# Minibinder mutations against a GCN5-related N-acetyltransferase

Target, a GCN5-related N-acetyltransferase from Ferrimonas balearica: MWQLRRAGLADIASLQAIRHRISEYPAERDRPDTLYARYLSRQGRGWLGNDGRGDRGFVVVNLNDCSIWALYVDPDCQGKGLGRVLLQQGCRYLFWRGARRISLRTLAHTPALGFYQHLGWHVEQQHEAGQLELVLPRPTVTRRALP

Starting minibinder, 94 residues: HYTKAEAKTDSKIWDAILALLIKIANLAKKVREVKSKAVKIAALKLAKAEARNVNKLLKKLTPYQAKFPKDVHLFLGELLQDVAKLEVEVAAGN

Structure prediction before any mutation:
């Protein structure tokens, strides 16, 4: 049972803590608080996922390039659907704001690639350092008009 | 024409603005979390002072950045509305 809430600037410390728990990124890969603030303000939007024990994952989207800028789920919560729920929220928001397609980057040869491909993402381009660019086109007929 | 030096200066100003916006948001959170009325009042006073500093920094941006400041102006407005609500609540003893 996942509850999503919009992330604000006062949540940046929690987002950074979640990110740092997931991988031991080198310090030069850290994203500064001001970059989070950019995409948590009007150049994007973020959401936190909560299971009653605290914030367990987040997604941040970039409106400038219609991308999933960050998607992270605590390791002990992986495989429980939070990543899918967060990703769907971010994509729904971007499509609602007029995106014709959404992009993201992920590392090749990780479980994340299979996760995205299962959800309908396609590899569009291979970048250096094992990075792949994946895309999700706007659905045209997968969602019927509802009353 | 927009020079490399002007763009570098605008980028530094933007980083300073965003840092102040984070500080204002954290001060508003502090007001909600602390019990001391004196601490709440001090945090609100500082949040308003930092909002004035944001406005000063916005005026230092080159004209090339006019379109981007609109989004920050709107977000700053939302933060200031939140601070104003907190001021009323603290004055009322809530």
């Amino acid at each position: 049972m996942w509850q999503l809430r919009r992330a604000g600037l006062a949540d940046i410390a929690s987002l950074q803590a979640i990110r740092h728990r997931i991988s031991e990124y080198p310090a030069e890969r850290d994203r500064p608080d001001t970059l989070y603030a950019r995409y948590l303000s009007r150049q994007g939007r973020g959401w936190l996922g909560n299971d009653g024990r605290g914030d367990r994952g987040f997604v941040v989207v970039n409106l400038n390039d219609c991308s999933i800028w960050a998607l992270y789920v605590d390791p002990d919560c992986q495989g429980k659907g939070l990543g899918r729920v967060l990703l769907q929220q971010g994509c729904r928001y971007l499509f609602w704001r007029g995106a014709r397609r959404i992009s993201l980057r992920t590392l090749a040869h990780t479980p994340a690639l299979g996760f995205y491909q299962h959800l309908g993402w396609h590899v569009e381009q291979q970048h250096e350092a094992g990075q792949l660019e994946l895309v999700l086109p706007r659905p045209t007929v997968t969602r019927r008009a509802l009353p | 024409h927009y020079t490399k030096a002007e763009a570098k200066t605008d980028s530094k100003i933007w980083d300073a603005i965003l840092a102040l916006l984070i500080k204002i948001a954290n001060l508003a959170k502090k007001v909600r979390e602390v019990k001391s009325k004196a601490v709440k009042i001090a945090a609100l006073k500082l949040a308003k002072a930092e909002a004035r500093n944001v406005n000063k920094l916005l005026k230092k941006l080159t004209p090339y950045q006019a379109k981007f400041p609109k989004d920050v102006h709107l977000f700053l407005g939302e933060l200031l509305q939140d601070v104003a609500k907190l001021e009323v609540e603290v004055a009322a003893g809530n």

The mostly helical target site combines a nonpolar patch (Leu9, Ala10, Ile12, Ala37) with polar and charged residues (Asp33, Thr34, Arg38, Ser41, Arg42, Gln43). The binder faces it with helices 1 and 3.

All structures and binding changes here are computed, not measured. Each trial mutates the parent, meaning the best design so far.

## Trial 1: p.Glu78Tyr

Binder Glu78, on helix 3, has no steady target contact. What does tyrosine do here?

Prediction: Computed binding goes down sharply. The variant cannot be placed reliably on the target, so contacts offer no explanation.

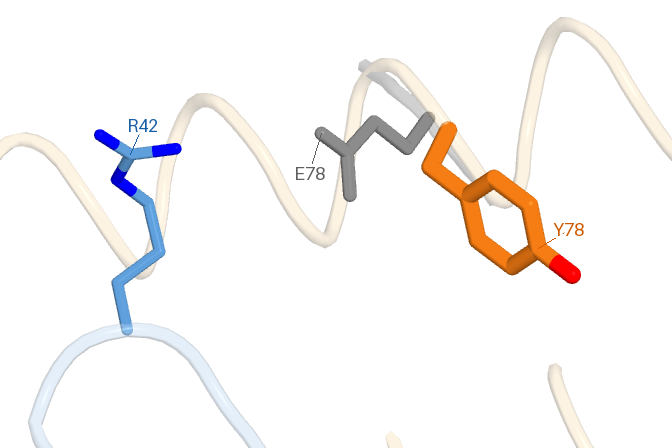
Binder p.Glu78Tyr overlaid on the parent's pose near target Arg42, with the old side chain gray, the new orange and the target blue. These views use one predicted model apiece and draw its polar contacts as dashes; some don't hold up in repeat predictions, and the text doesn't count them.

## Trial 2: p.Phe75Met

Binder Phe75, on helix 3, rests against target Leu9 and Ser41. How does methionine compare?

Prediction: The variant is expected to be a much stronger binder and becomes the parent. Met75 keeps the same partners, while binder Glu78 gains a salt bridge to target Arg42. A slimmer, flexible chain may fit better than the rigid ring.

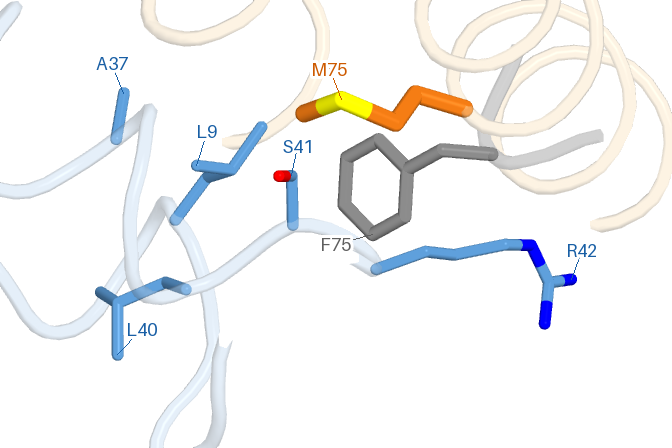
Binder p.Phe75Met with target Leu9, Ala37, Leu40, Ser41 and Arg42.

## Trial 3: p.Ile22Val + p.Asp71Glu

Binder Ile22 (helix 1) nestles among target Ile12, Asp33, Thr34 and Ala37, and binder Asp71 (helix 3) hydrogen-bonds to target Gln43. What if one shortens and the other lengthens?

Prediction: Computed binding falls steeply. Val22 retains only Ile12, and Glu71 merely grazes target Arg42 and Gln43. Lost packing, the lost hydrogen bond or both could be responsible.

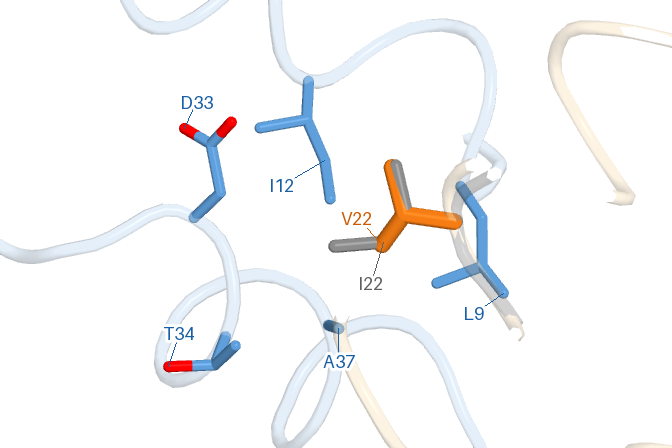
Binder p.Ile22Val with target Leu9, Ile12, Asp33, Thr34 and Ala37.

## Trial 4: p.Asn26Phe

On helix 1, binder Asn26 brushes target Leu9 and Ala10. Does an aromatic ring suit these nonpolar neighbours?

Prediction: A much weaker binder is expected. Phe26 only skims Ala10, and binder Leu18 loses its packing against target Ala37. The bulky ring may shift how helix 1 sits.

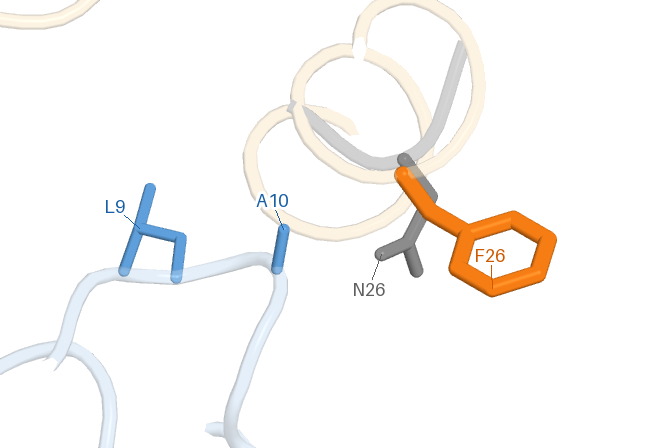
Binder p.Asn26Phe beside target Leu9 and Ala10.

## Trial 5: p.Ala25Leu

Binder Ala25, on helix 1, lies against target Leu9 and Ala10. What follows from a larger hydrophobic side chain?

Prediction: Computed binding goes far down, and no dependable bound arrangement emerges. Alanine's methyl group probably fills the available space, leaving no room for leucine.

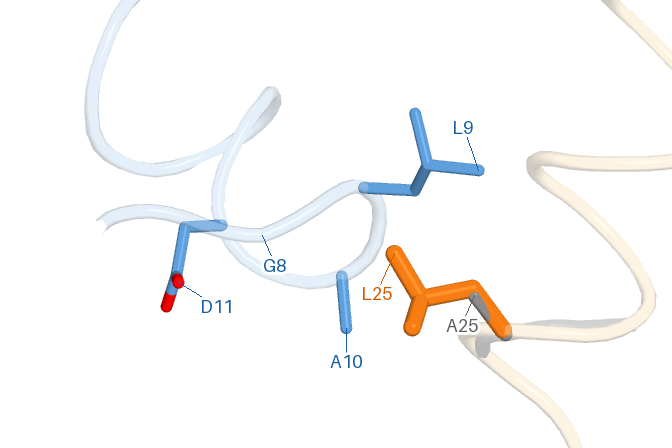
Binder p.Ala25Leu overlaid on the parent's pose, with target Gly8, Leu9, Ala10 and Asp11.

## Trial 6: p.Glu78Arg

In this parent, binder Glu78 forms a salt bridge with target Arg42. What does reversing its charge do?

Prediction: Computed binding stays about level, and the parent is kept. Arg78 sits near the like charges of target Arg6 and Arg42. The bridge seems to contribute little, perhaps because water screens these charges.

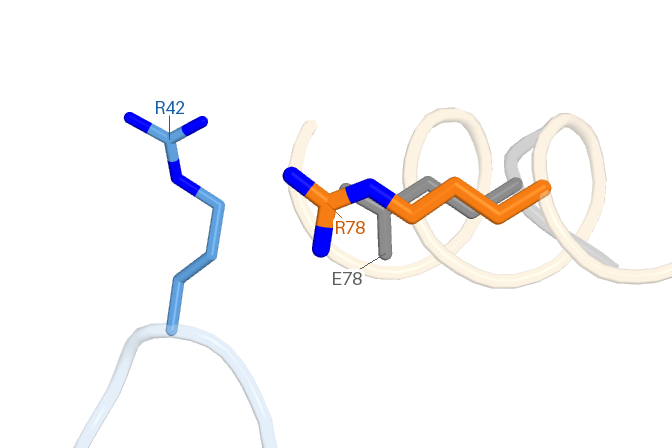
Binder p.Glu78Arg near target Arg42.

## Trial 7: p.Trp14Gln

Binder Trp14, on helix 1, makes no lasting contact with the target. How does a smaller, polar residue fare?

Prediction: Computed binding goes up, and Gln14 is carried forward. It lies against target Arg38 and hydrogen-bonds to it, although binder Glu78 loses its salt bridge. Glutamine's amide oxygen can accept a hydrogen bond from arginine, which likely explains the gain.

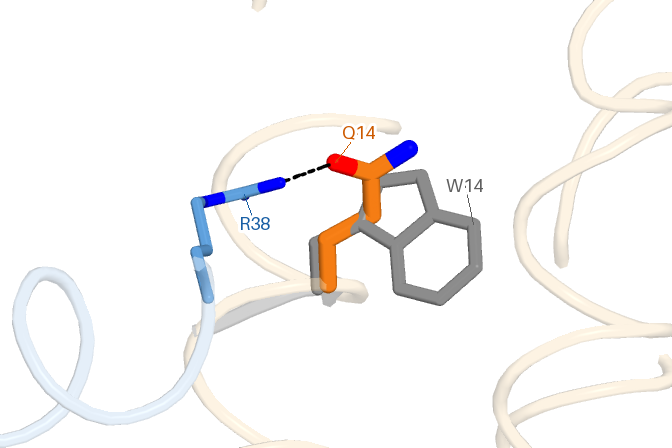
Binder p.Trp14Gln beside target Arg38.

## Trial 8: p.Leu21Thr

Binder Leu21, on helix 1, only just reaches target Leu9. What happens with threonine?

Prediction: The variant is expected to bind far more weakly. Thr21 does pack against Leu9, so the contacts do not explain the loss. Leucine may instead support the binder's own fold.

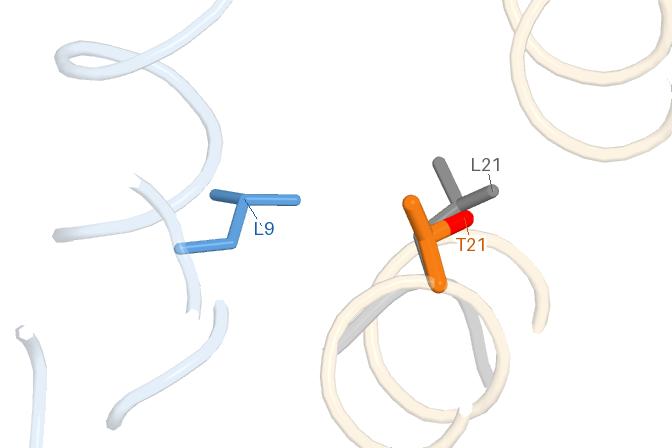
Binder p.Leu21Thr next to target Leu9.

## Trial 9: p.Leu46Glu

Binder Leu46, on helix 2, has no regular target partner. Does a negative charge here matter?

Prediction: Computed binding is essentially unchanged, so the parent stays. Glu46 finds no partner either, consistent with a position outside the interface.

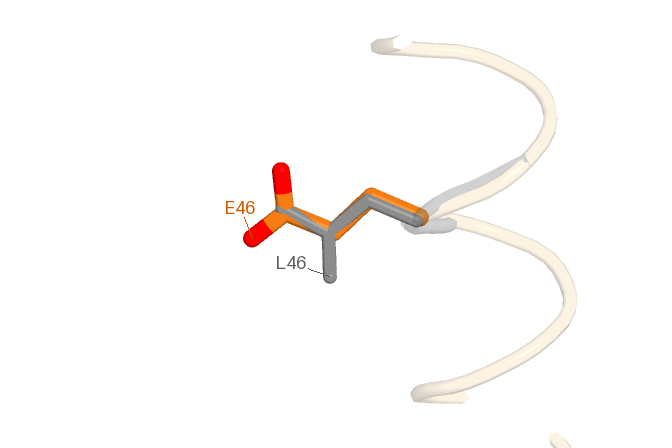
Binder p.Leu46Glu, with no target residue close enough to draw.

## Trial 10: p.Leu21Trp

Binder Leu21 still makes its glancing contact with target Leu9. What about the much larger tryptophan?

Prediction: Computed binding drops heavily. Trp21 presses against target Leu9 and Ser41, but binder Ala25 loses target Ala10. Since smaller and larger replacements both fare badly, leucine's shape may be what seats helix 1.

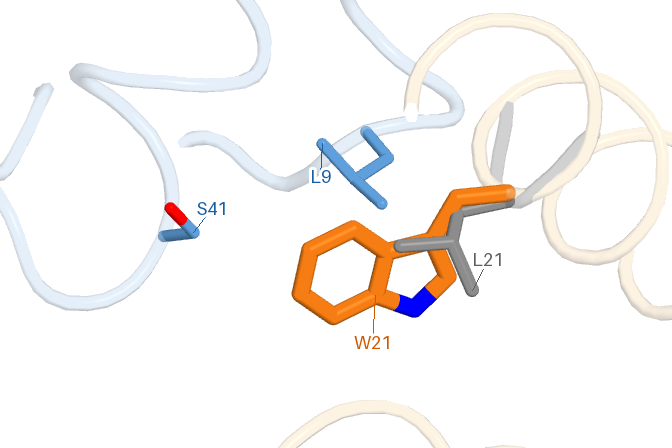
Binder p.Leu21Trp with target Leu9 and Ser41.

## Trial 11: p.Ile22Ser + p.Leu74Asp

Binder Ile22 contacts target Ile12, Asp33, Thr34 and Ala37, while binder Leu74, on helix 3, leans on target Arg42. What if both become polar?

Prediction: This is expected to be a far weaker binder, with no trustworthy placement on the target. Serine would plausibly give up isoleucine's nonpolar packing, but this trial alone cannot separate the mutations.

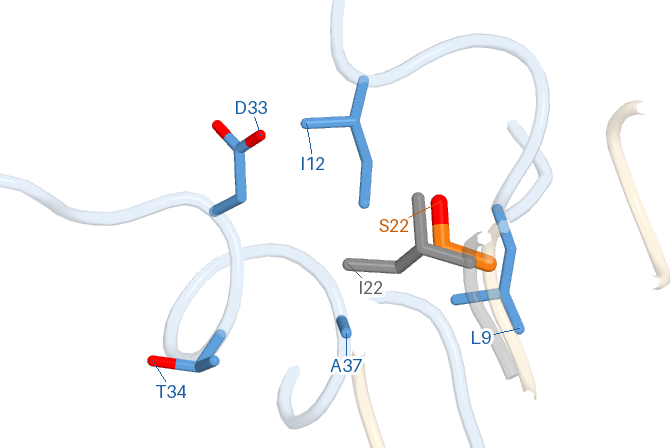
Binder p.Ile22Ser with target Leu9, Ile12, Asp33, Thr34 and Ala37.

## Trial 12: p.Leu74Asp

Binder Leu74 rests on target Arg42. What does aspartate do by itself?

Prediction: Computed binding holds roughly steady, and the parent remains. Asp74 keeps the contact and adds a salt bridge to Arg42, while binder Asp71 gains a hydrogen bond to target Gln43. The cost of stripping water from aspartate may offset these gains. The result points to Ser22 as the main liability in trial 11.

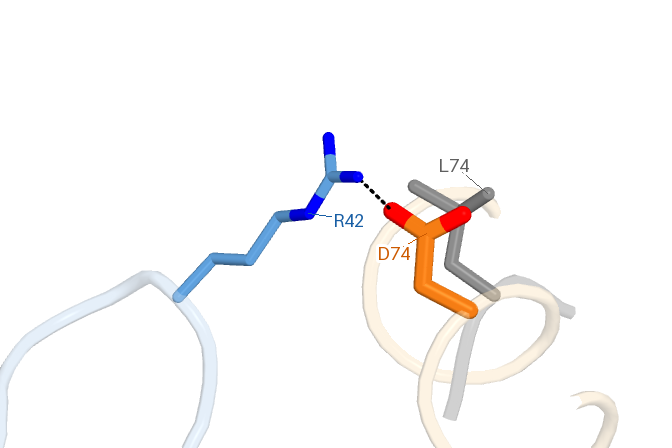
Binder p.Leu74Asp beside target Arg42.

## Trial 13: p.Ile22Phe

Binder Ile22 occupies the space between target Ile12, Asp33, Thr34 and Ala37. How does phenylalanine suit it?

Prediction: There is a large fall in computed binding, and the bound position becomes uncertain. The ring is probably too big. Together with the valine and serine variants, this suggests that shape matters here as well as hydrophobicity.

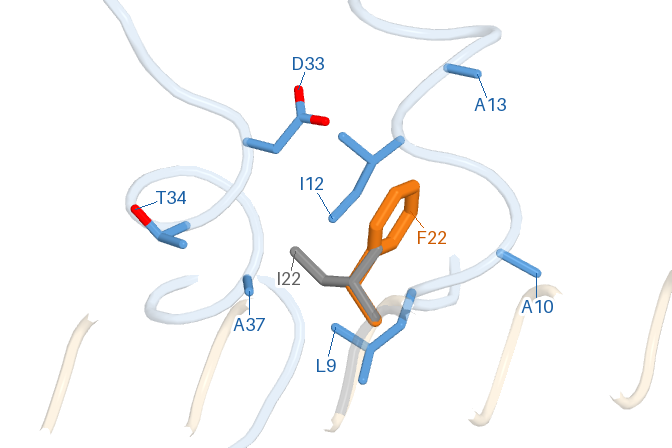
Binder p.Ile22Phe overlaid on the parent's pose, with target residues including Ile12, Asp33, Thr34 and Ala37.

## Trial 14: p.Ala19Leu + p.Met75Thr

Binder Ala19, on helix 1, lightly touches target Thr34, and binder Met75 sits against target Leu9 and Ser41. What comes of enlarging the first and shrinking the second?

Prediction: The pair is expected to give a stronger binder, and both mutations enter the parent. Leu19 packs against Thr34, while Thr75 keeps only Ser41. Binder Asp15 trades its salt bridge with target Arg38 for contact with Thr34, which binder Ile22 releases. Binder Glu78 regains its bridge to target Arg42. Better coverage of Thr34 may help, but neither mutation can be credited alone.

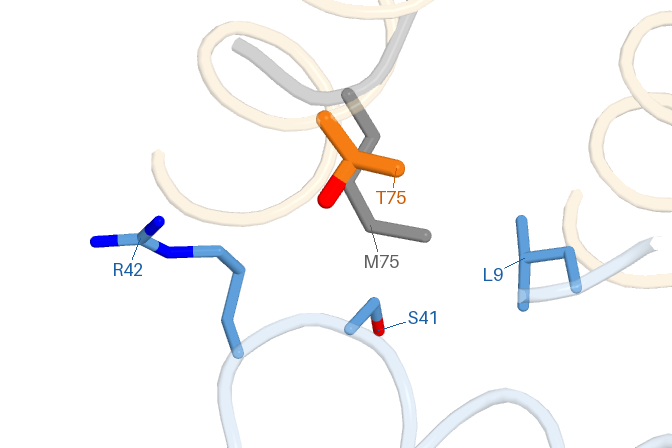
Binder p.Met75Thr with target Leu9, Ser41 and Arg42.

## Trial 15: p.Asn26Val + p.Lys35Asp

Binder Asn26 grazes target Ala10, and binder Lys35, in a loop, has no steady target contact. What do a small hydrophobic residue and a charge reversal do together?

Prediction: Computed binding hardly moves, and neither is kept. Val26 still just brushes Ala10, and Asp35 finds no target partner. Position 26 may accommodate a compact residue more easily than a ring.

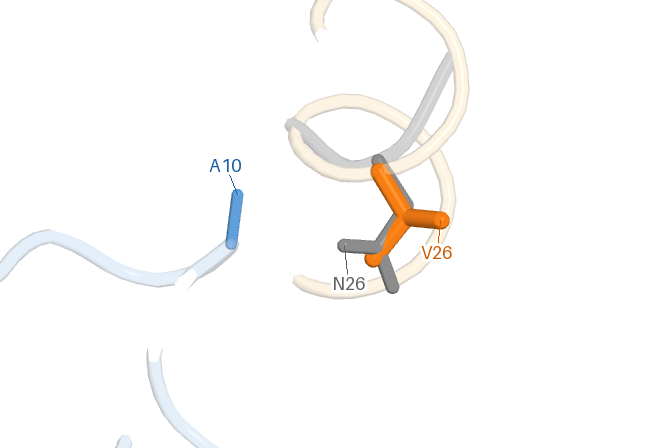
Binder p.Asn26Val near target Ala10.

## Trial 16: p.Phe68Trp

Binder Phe68, on helix 3, makes slight contact with target Arg38. Does a broader ring change anything?

Prediction: The variant is expected to bind about as well as the parent, which stays. Trp68 skims target Arg38 and Gln43, and binder Glu78 loses its salt bridge. Both rings probably sit too peripherally to contribute much.

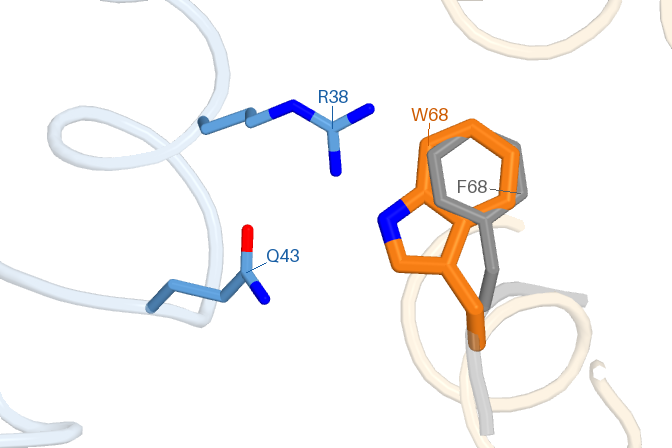
Binder p.Phe68Trp with target Arg38 and Gln43.

## Trial 17: p.Asp15Asn

Binder Asp15, on helix 1, lies against target Thr34. What if its charge is removed?

Prediction: Computed binding is much the same, so Asp15 is retained. Asn15 makes the same contact, suggesting that the charge is dispensable in this parent.

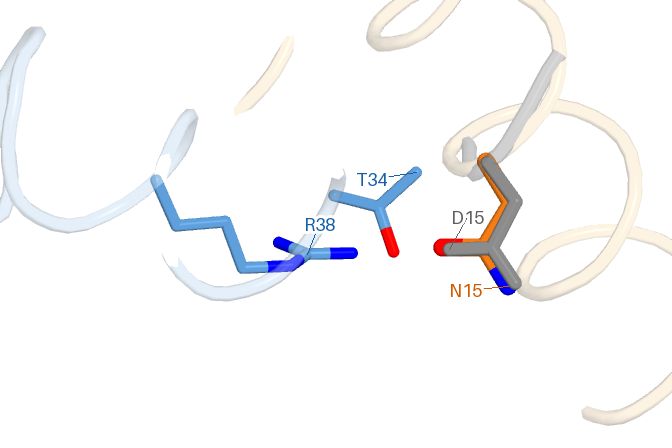
Binder p.Asp15Asn with target Thr34 and Arg38.

## The overall best design

The trial 14 design ranks highest and is expected to be a much stronger binder than the start, from which it differs by p.Trp14Gln + p.Ala19Leu + p.Phe75Thr.

Its sequence: HYTKAEAKTDSKIQDAILLLLIKIANLAKKVREVKSKAVKIAALKLAKAEARNVNKLLKKLTPYQAKFPKDVHLTLGELLQDVAKLEVEVAAGN

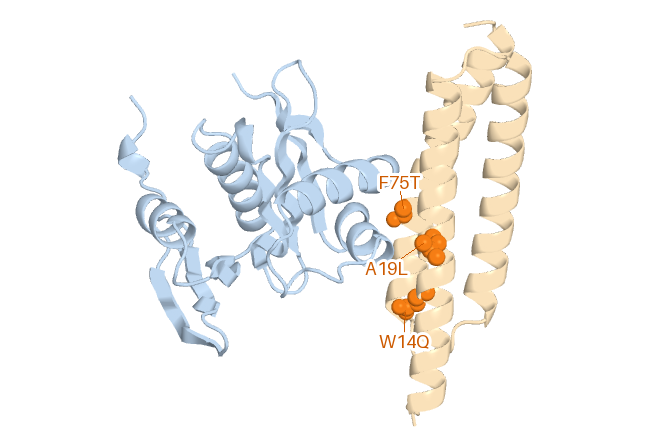
The final complex, with the target pale blue, the binder pale orange and side chains that differ from the start as orange spheres.

## What this target wants from a binder

The predictions favor closely fitted nonpolar side chains on binder helix 1: Leu18 against target Thr34, Ala37 and Arg38; Ile22 against target Ile12, Asp33 and Ala37; and small Ala25 against target Leu9 and Ala10. Around these, binder Leu19 and Asp15 cover target Thr34, and binder Lys29 meets target Ala10. Binder Gln14 supplies a hydrogen-bond acceptor for target Arg38. Leucine is preferred at binder position 21 despite its slight contact.

On helix 3, the predictions favor something slimmer than phenylalanine at position 75, facing target Ser41: methionine, or threonine when paired with Leu19. Binder Asp71, Leu74 and Glu78 surround target Arg42, though adding a salt bridge at 74 or removing the one at 78 scarcely alters computed binding.

They disfavor bulky replacements at binder positions 21, 22, 25 and 26, threonine at 21 and tyrosine at 78. Shrinking Ile22 also looks costly, although it is tested only alongside other mutations.